Target, the ParE toxin of a type II toxin-antitoxin system (parDE) from Pseudomonadota: MLLLRKDAEADIRSAFKWYEHQKKGLGRVFIAEIDRVITSVEEQPELYAEVFGSVRRALSRRFPYAVYFVRRDLHVIILGVLHQRRHPAVWQKRF

Starting binder, a 124-residue nanobody: EVQLVESGGGLVRAGGSLRLSCAASLRPSEFLLYTMGWFRQDPGKEREFVAAIELVRGSASYPDSVKGRFTISKDNARNAVYLQMNNLKPEDTAVYYCAVLGLYTTSKESAEYWGQGTQVTVSS

Folding the sequences together gives this model.
């Protein structure tokens, strides 16, 4: 079961707005790619290495963004969707 | 910011059909990120999940109680979602509420906006 934290939801909304401002329709391409990554994370979370404690990271191939998540019980919890060049402290403090 | 207007409720005999509509009159540019859905409520009970559709992917979700009888659809150009309710039963009687939910969720606790509700009554 997939859960999306409010911080992660805000990350996605902010990135969508940024890309849409750069070019009409680019936000939609971004969310389609993020959705593809999240689907892979939900289906096969073990494919992604832990990068900080139990937090795992899945990289987007088409955008410079990473999906950060944990597995807890029967859930995959998305903790953040951040630009890959963001300082680690930004997302580590969420955990 | 987002205003939701439901319509299409009414009285119908068991076995009949109704089509509910929900239109969003205002939306931010990121509206496509949301899930929209329908909940229903009997007096004195909590709202019960009925159907949801993700506006980007078009993926629909239903509980077992309505699966195969109810169909949710979207019209992104009109900022609207629809609930086609077929083979209605007396236990489907309730006030039906449209909601705008967060991403990847059917939880009523994630709802950011609710409509006013429309009554559906199914007589036996």
């Amino acid at each position: 079961m997939l859960l999306l934290r409010k911080d992660a939801e805000a990350d996605i909304r902010s990135a969508f707005k940024w890309y849409e401002h750069q070019k009409k329709g680019l936000g939609r391409v971004f969310i389609a790619e993020i959705d593809r990554v999240i689907t892979s994370v939900e289906e096969q979370p073990e494919l992604y290495a832990e990068v900080f404690g139990s937090v795992r990271r899945a990289l987007s191939r088409r955008f410079p963004y990473a999906v950060y998540f944990v597995r807890r019980d029967l859930h995959v919890i998305i903790l953040g969707v951040l630009h890959q060049r963001r300082h680690p402290a930004v997302w580590q403090k969420r955990f | 910011e987002v205003q939701l207007v439901e319509s299409g409720g009414g009285l119908v005999r068991a076995g009949g059909s109704l089509r509910l509509s929900c239109a969003a009159s205002l939306r931010p540019s990121e509206f496509l990120l949301y899930t929209m859905g329908w909940f229903r409520q009997d007096p004195g009970k909590e709202r019960e999940f009925v159907a949801a559709i993700e506006l980007v992917r078009g993926s629909a979700s239903y509980p077992d109680s309505v699966k195969g009888r109810f169909t949710i659809s979207k019209d992104n150009a009109r900022n609207a979602v629809y609930l086609q309710m077929n083979n209605l039963k007396p236990e489907d009687t309730a006030v039906y509420y449209c909601a705008v939910l967060g991403l990847y969720t059917t939880s009523k606790e994630s709802a950011e906006y609710w409509g006013q509700g429309t009554q559906v009554t199914v007589s036996s």

The site was a mostly helical face of ParE, with L2 and L4 on an adjoining strand. It mixed hydrophobic residues such as I12, F16, I31 and I38 with the charged E9, R13, K17 and D35, and all three of the binder's CDR loops reached it. All structures and outcomes here came from a prediction model, so real binding may differ.

Numbering is sequential along each chain and follows no antibody scheme. Every mutation was in the binder, and each variant was made from and compared with the baseline, the best design up to that point.

The first variant, L103V in CDR3, had weaker predicted binding than the starting design. The leucine had rested against target L4, E9 and I12, whereas with valine the model could not place the binder reliably. A shorter side chain probably fell short of that largely hydrophobic patch.

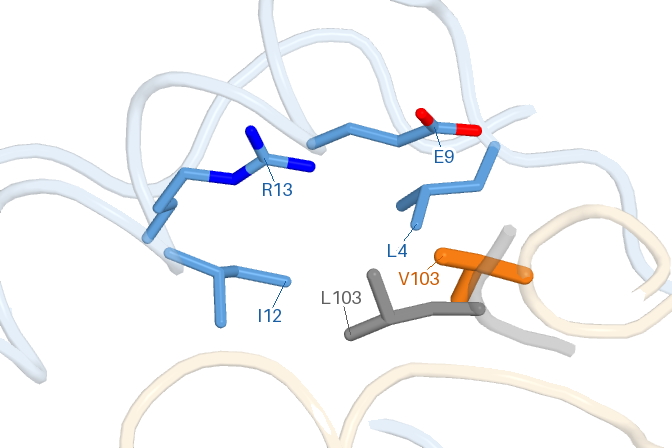
L103V beside target L4, E9, I12 and R13, with the old side chain in gray, the new one in orange and target residues in blue. Throughout, dashed lines are the polar contacts of just the one model drawn; the discussion ignores those that don't recur across predictions.

E30Y and Y34E in CDR1, with G102R in CDR3, made predicted binding much weaker. Binder E30 had formed a salt bridge with target K17, binder Y34 had lain against target R13 and hydrogen-bonded to it, and binder G102 had only grazed target E9. The new charges at 34 and 102 looked complementary to their neighbors, but no dependable pose emerged, and the loss could not be traced to one mutation.

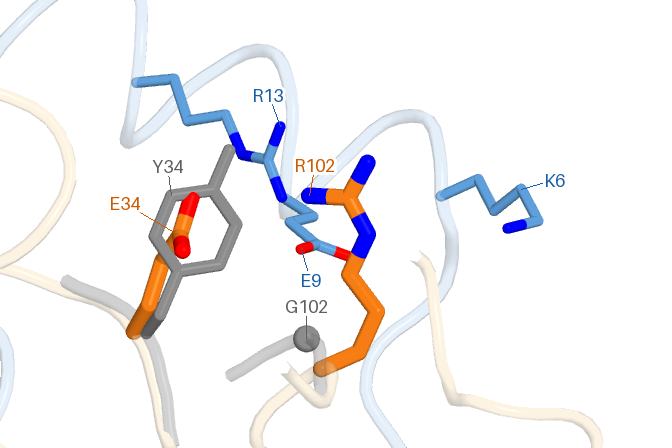
G102R and Y34E overlaid on the baseline pose, near target K6, E9 and R13.

Combining S29P and L33K in CDR1 with L103I also gave far weaker predicted binding, and left the binder's placement uncertain. Binder S29 had been marginal, but L33 had nestled among target R13, F16 and I31. A lysine there would bring positive charge to hydrophobic residues and an arginine. That was a plausible cause, though proline could have constrained the loop and isoleucine changed the shape at 103.

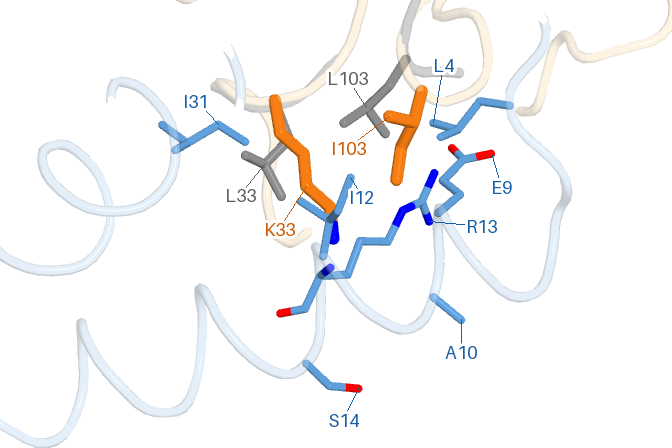
L33K and L103I overlaid on the baseline pose, with target residues including L4, I12, R13 and I31.

With L32D in CDR1, predicted binding became much stronger. The leucine had hardly reached target R28, while the aspartate formed a salt bridge with it. In CDR2, binder V56 gained contact with target D35, and R57 gained a hydrogen bond to target T39 and a salt bridge with target E42. Meanwhile binder E30 lost its hold on target K17, and Y34 its hydrogen bond to target R13. The benefit likely came from engaging R28 together with this wider resettling. This variant became the baseline.

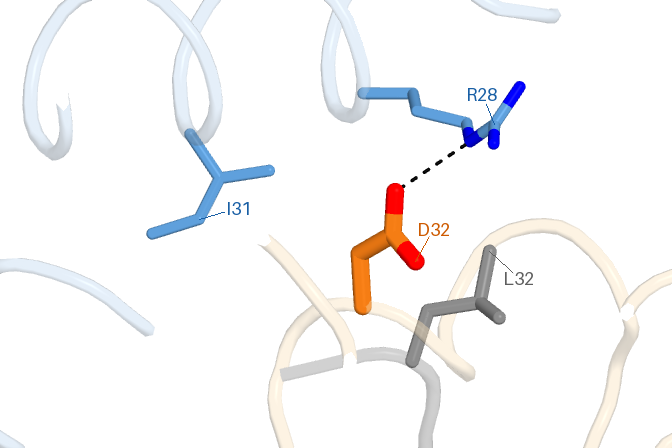
L32D beside target R28 and I31.

S29A, together with L55I and S59K in CDR2, strengthened predicted binding further. The serine had sat against target E20, whereas the alanine met target F16, a suitable partner for a methyl group. Binder Y34 also regained close contact with target R13. Positions 55 and 59 had no consistent target contact before or after, so the alanine offered the most visible explanation, but it was not tested alone. All three mutations were carried forward.

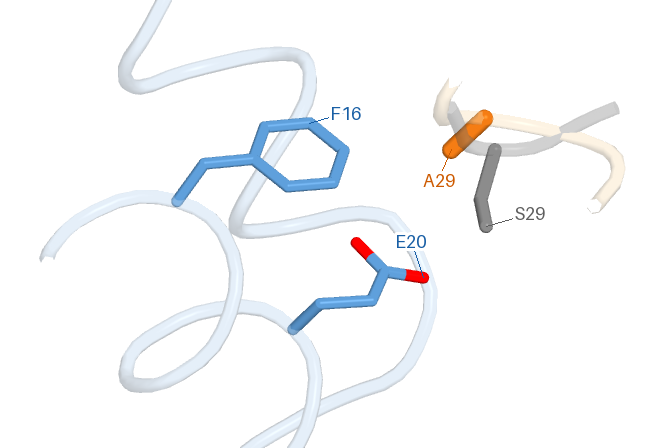
S29A beside target F16 and E20.

The pair Y34F and Y104F weakened predicted binding sharply. Binder Y34 had leaned on target R13, while Y104 in CDR3 had lain among target L2, L4, D35 and I38 and hydrogen-bonded to D35. With both rings kept but both hydroxyls gone, the model found no trustworthy arrangement. Loss of the bond to D35 was a reasonable suspect, although Y34F may have contributed.

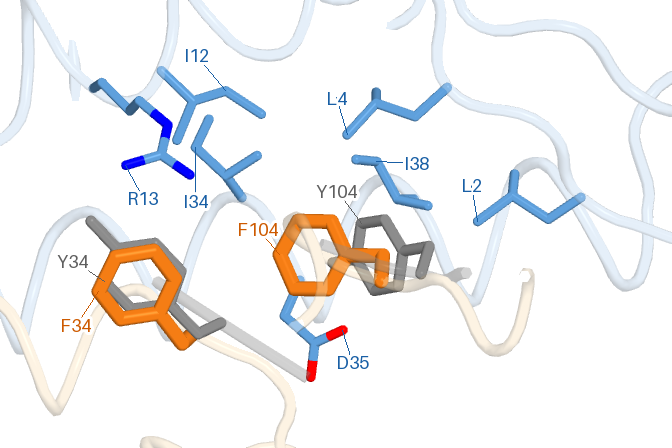
Y104F and Y34F, with target residues including L2, L4, R13, D35 and I38.

E30D alone gave much weaker predicted binding. The glutamate had only brushed target F16 and K17, while the aspartate formed salt bridges with target R13 and K17. Binder L33 and L103 gained contacts too. However, binder E112 lost its salt bridge with target R13, R57 lost the one with target E42, and V56 left target D35. The shorter acid seemed to win local pairings by drawing the binder away from a better overall fit.

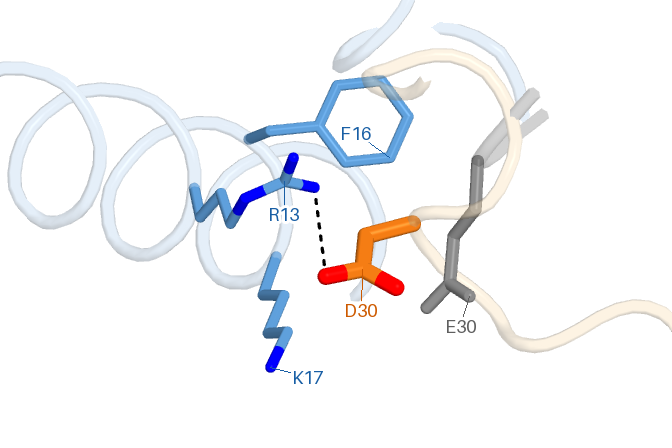
E30D beside target R13, F16 and K17.

When E30D was joined by the reversions A29S and I55L, predicted binding was again far weaker. The aspartate made the same salt bridges, the serine only skimmed target F16, and position 55 stayed out of contact. Binder V56 and R57 suffered the same losses, and Y104 also came away from target L4. The repeated pattern suggested that E30D accounted for much of the decline.

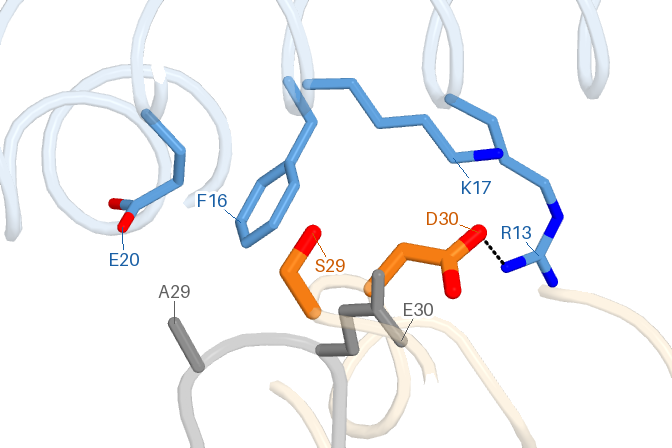
E30D and A29S beside target R13, F16, K17 and E20.

E54I in CDR2 and S107D in CDR3 produced stronger predicted binding. Neither position touched the target consistently before or after, and the only new contact was between binder V56 and target A32. Binder E54 had been near target D35 in the starting design, so removing its charge may have eased repulsion, but the contacts did not really explain the gain. Both mutations entered the baseline.

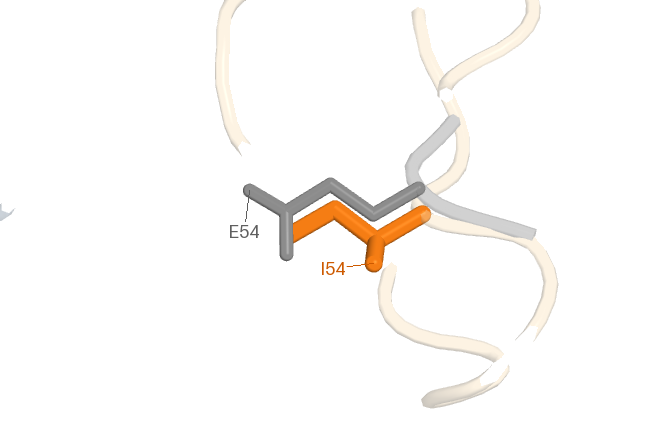
E54I, with no target residue close enough to be drawn.

Predicted binding was much weaker with A29M, D32W and R57Y. Binder A29 had by then been fitting against target F16 and R28, D32 had paired with target R28, and R57 had linked target D35, T39 and E42. The variant enlarged two small side chains and removed two paired charges, and its pose could not be established. Crowding and lost electrostatics were both possible causes.

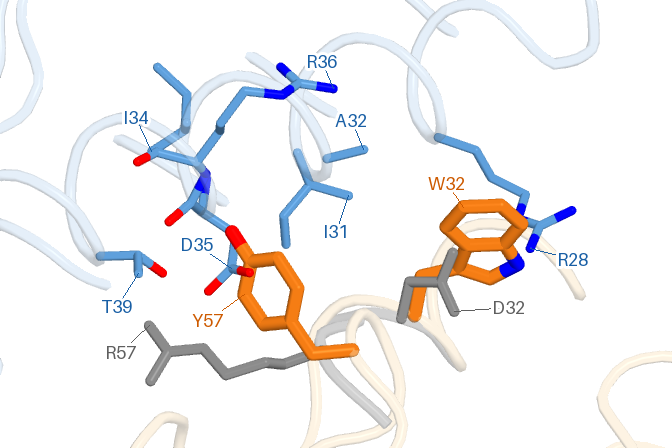
R57Y and D32W overlaid on the baseline pose, with target residues including R28, I31, D35 and T39.

Y104I by itself caused a large drop in predicted binding. The isoleucine touched only target D35, giving up the tyrosine's hydrogen bond to that residue and its contacts with target L2, L4 and I38. Binder L33 and Y34 also slipped off target R13, despite some new contacts elsewhere. Hydrophobicity alone was evidently insufficient at 104, where tyrosine could both span the nonpolar patch and satisfy the aspartate.

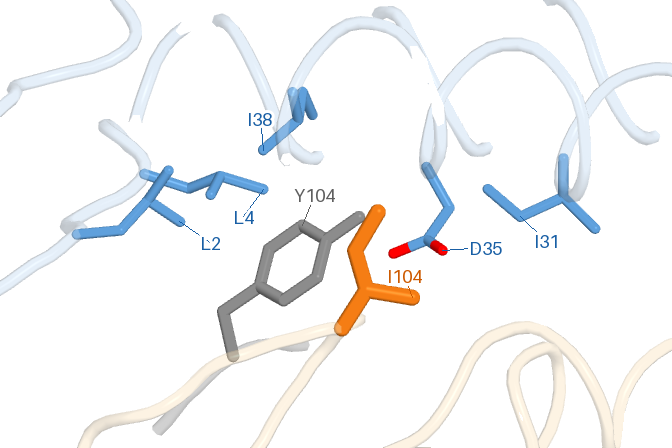
Y104I among target L2, L4, I31, D35 and I38.

The variant carrying D32S and, in CDR3, E112D had weaker predicted binding. The serine made only glancing contact with target R28 and I31, and binder A29 also lost target R28. Binder E112 had formed a salt bridge with target R13 despite lying near the like-charged target E9, but the shorter aspartate made no lasting contact. Losing hold of either arginine could have explained the result.

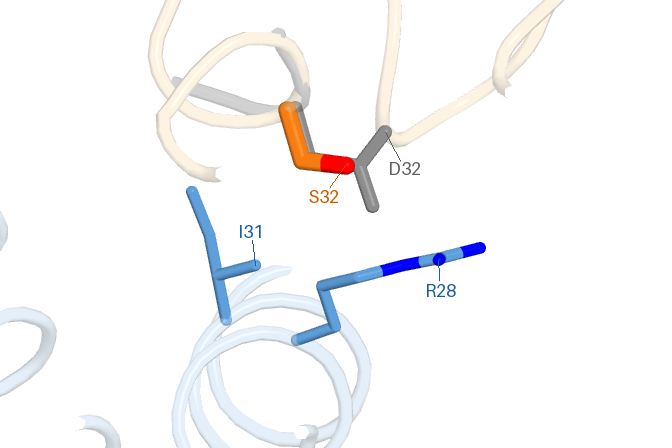
D32S beside target R28 and I31.

For Y34L, predicted binding was far weaker. The tyrosine had rested on target R13, while the leucine had no stable partner on the target. Added contacts from binder D32 and L103 did not compensate. An aromatic ring offers arginine a broad, flat surface, which leucine presumably could not replace.

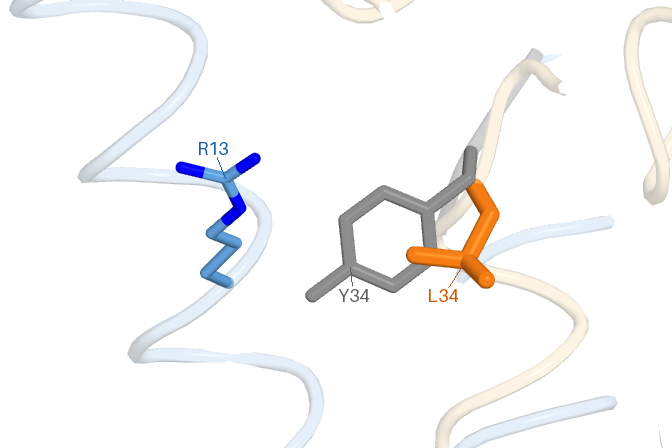
Y34L beside target R13.

L103S weakened predicted binding. The serine kept the backbone hydrogen bond to target E9 and lay against that residue, but lost the leucine's contact with target L4. As with the earlier valine, the side chain probably needed leucine's nonpolar reach.

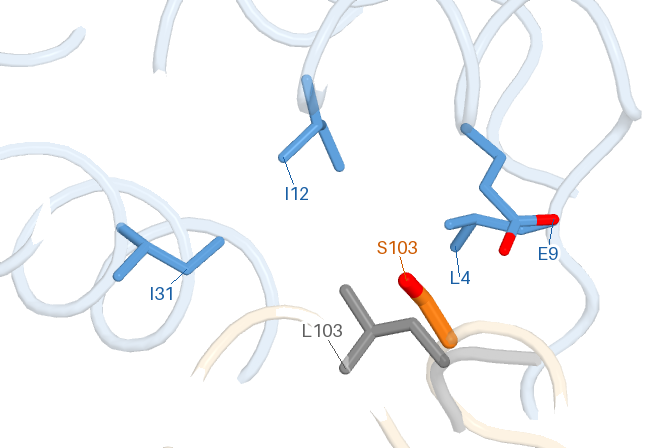
L103S near target L4, E9, I12 and I31.

E30Y, R57Q and E112Y together also gave weaker predicted binding. The tyrosine at 30 settled against target F16 and K17, and the one at 112 replaced a salt bridge with hydrogen bonds to target E9 and R13. The glutamine hydrogen-bonded to target D35, but lacked the arginine's salt bridges with target D35 and E42 and its bond to target T39. Binder V56 also left target A32. The lost charge at 57 may have outweighed the new contacts, though it was not isolated.

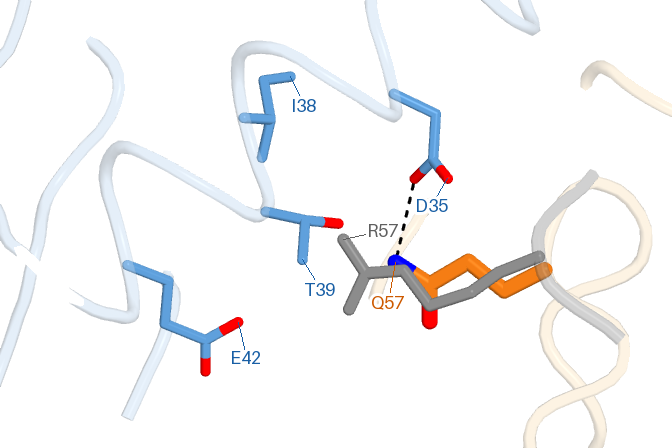
R57Q beside target D35, I38, T39 and E42.

D32Y left predicted binding about the same, and the baseline was retained. The tyrosine lay against target R28 in place of the salt bridge, while binder A29 lost contact with that arginine. Negative charge was therefore not essential at 32, where an aromatic ring apparently engaged R28 about as well.

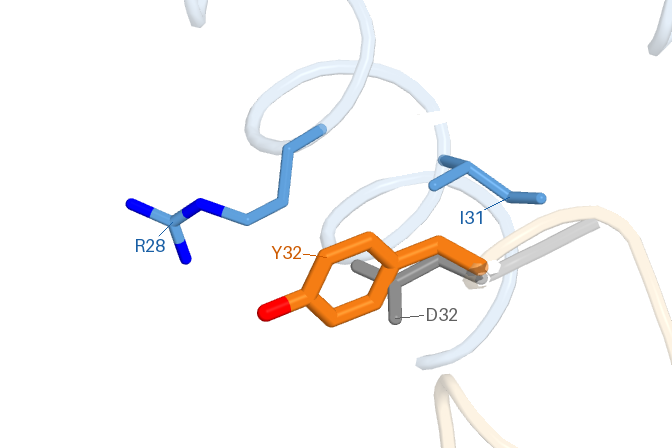
D32Y beside target R28 and I31.

With L33F, predicted binding was weaker. The leucine had touched target R13, F16 and I31, whereas the phenylalanine kept R13 but turned toward target E9 and I12. Binder Y34 regained its hydrogen bond to target R13, without rescuing the variant. The larger ring seemed a poorer fit to the space by target F16 and I31.

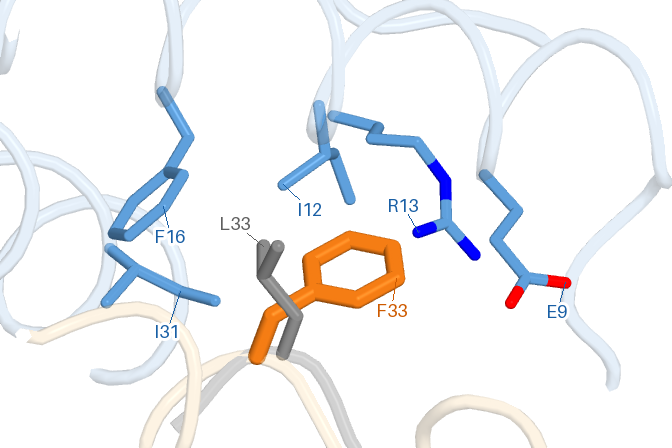
L33F among target E9, I12, R13, F16 and I31.

The best design overall carried S29A, L32D, E54I, L55I, S59K and S107D. Its predicted binding was much stronger than the starting design's, and its interface was modelled with confidence.

Final sequence: EVQLVESGGGLVRAGGSLRLSCAASLRPAEFDLYTMGWFRQDPGKEREFVAAIIIVRGKASYPDSVKGRFTISKDNARNAVYLQMNNLKPEDTAVYYCAVLGLYTTDKESAEYWGQGTQVTVSS

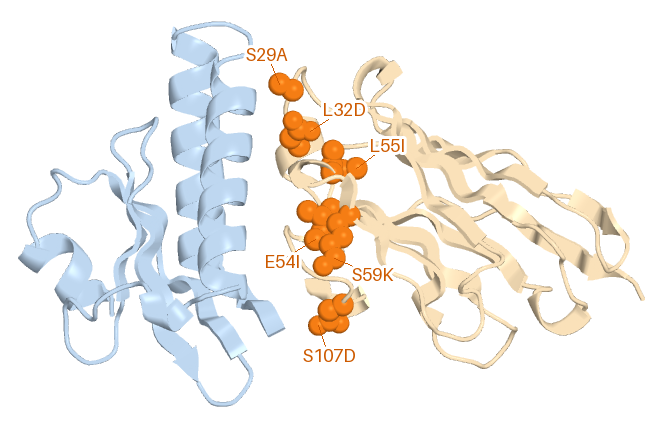
The final complex, with the target in pale blue, the binder in pale orange and the side chains that differ from the start as orange spheres.

The predictions favored a binder that covered the target's hydrophobic patches while engaging the charged residues around them. In CDR3, that meant tyrosine at 104, spanning target L2, L4 and I38 and hydrogen-bonding to D35, and leucine at 103, reaching target L4. In CDR1, it meant leucine at 33 against target F16 and I31, tyrosine at 34 against target R13, and aspartate or tyrosine at 32 for target R28. With less certainty, because they changed only in combinations, the predictions also favored alanine at 29 by target F16, arginine at 57 for target D35, T39 and E42, and glutamate at 112 for target R13.

The changes they disfavored were aliphatic replacements for the tyrosines at 34 and 104, smaller side chains at 103, a larger ring at 33 and aspartate at 30, whose new salt bridges came at the expense of contacts elsewhere.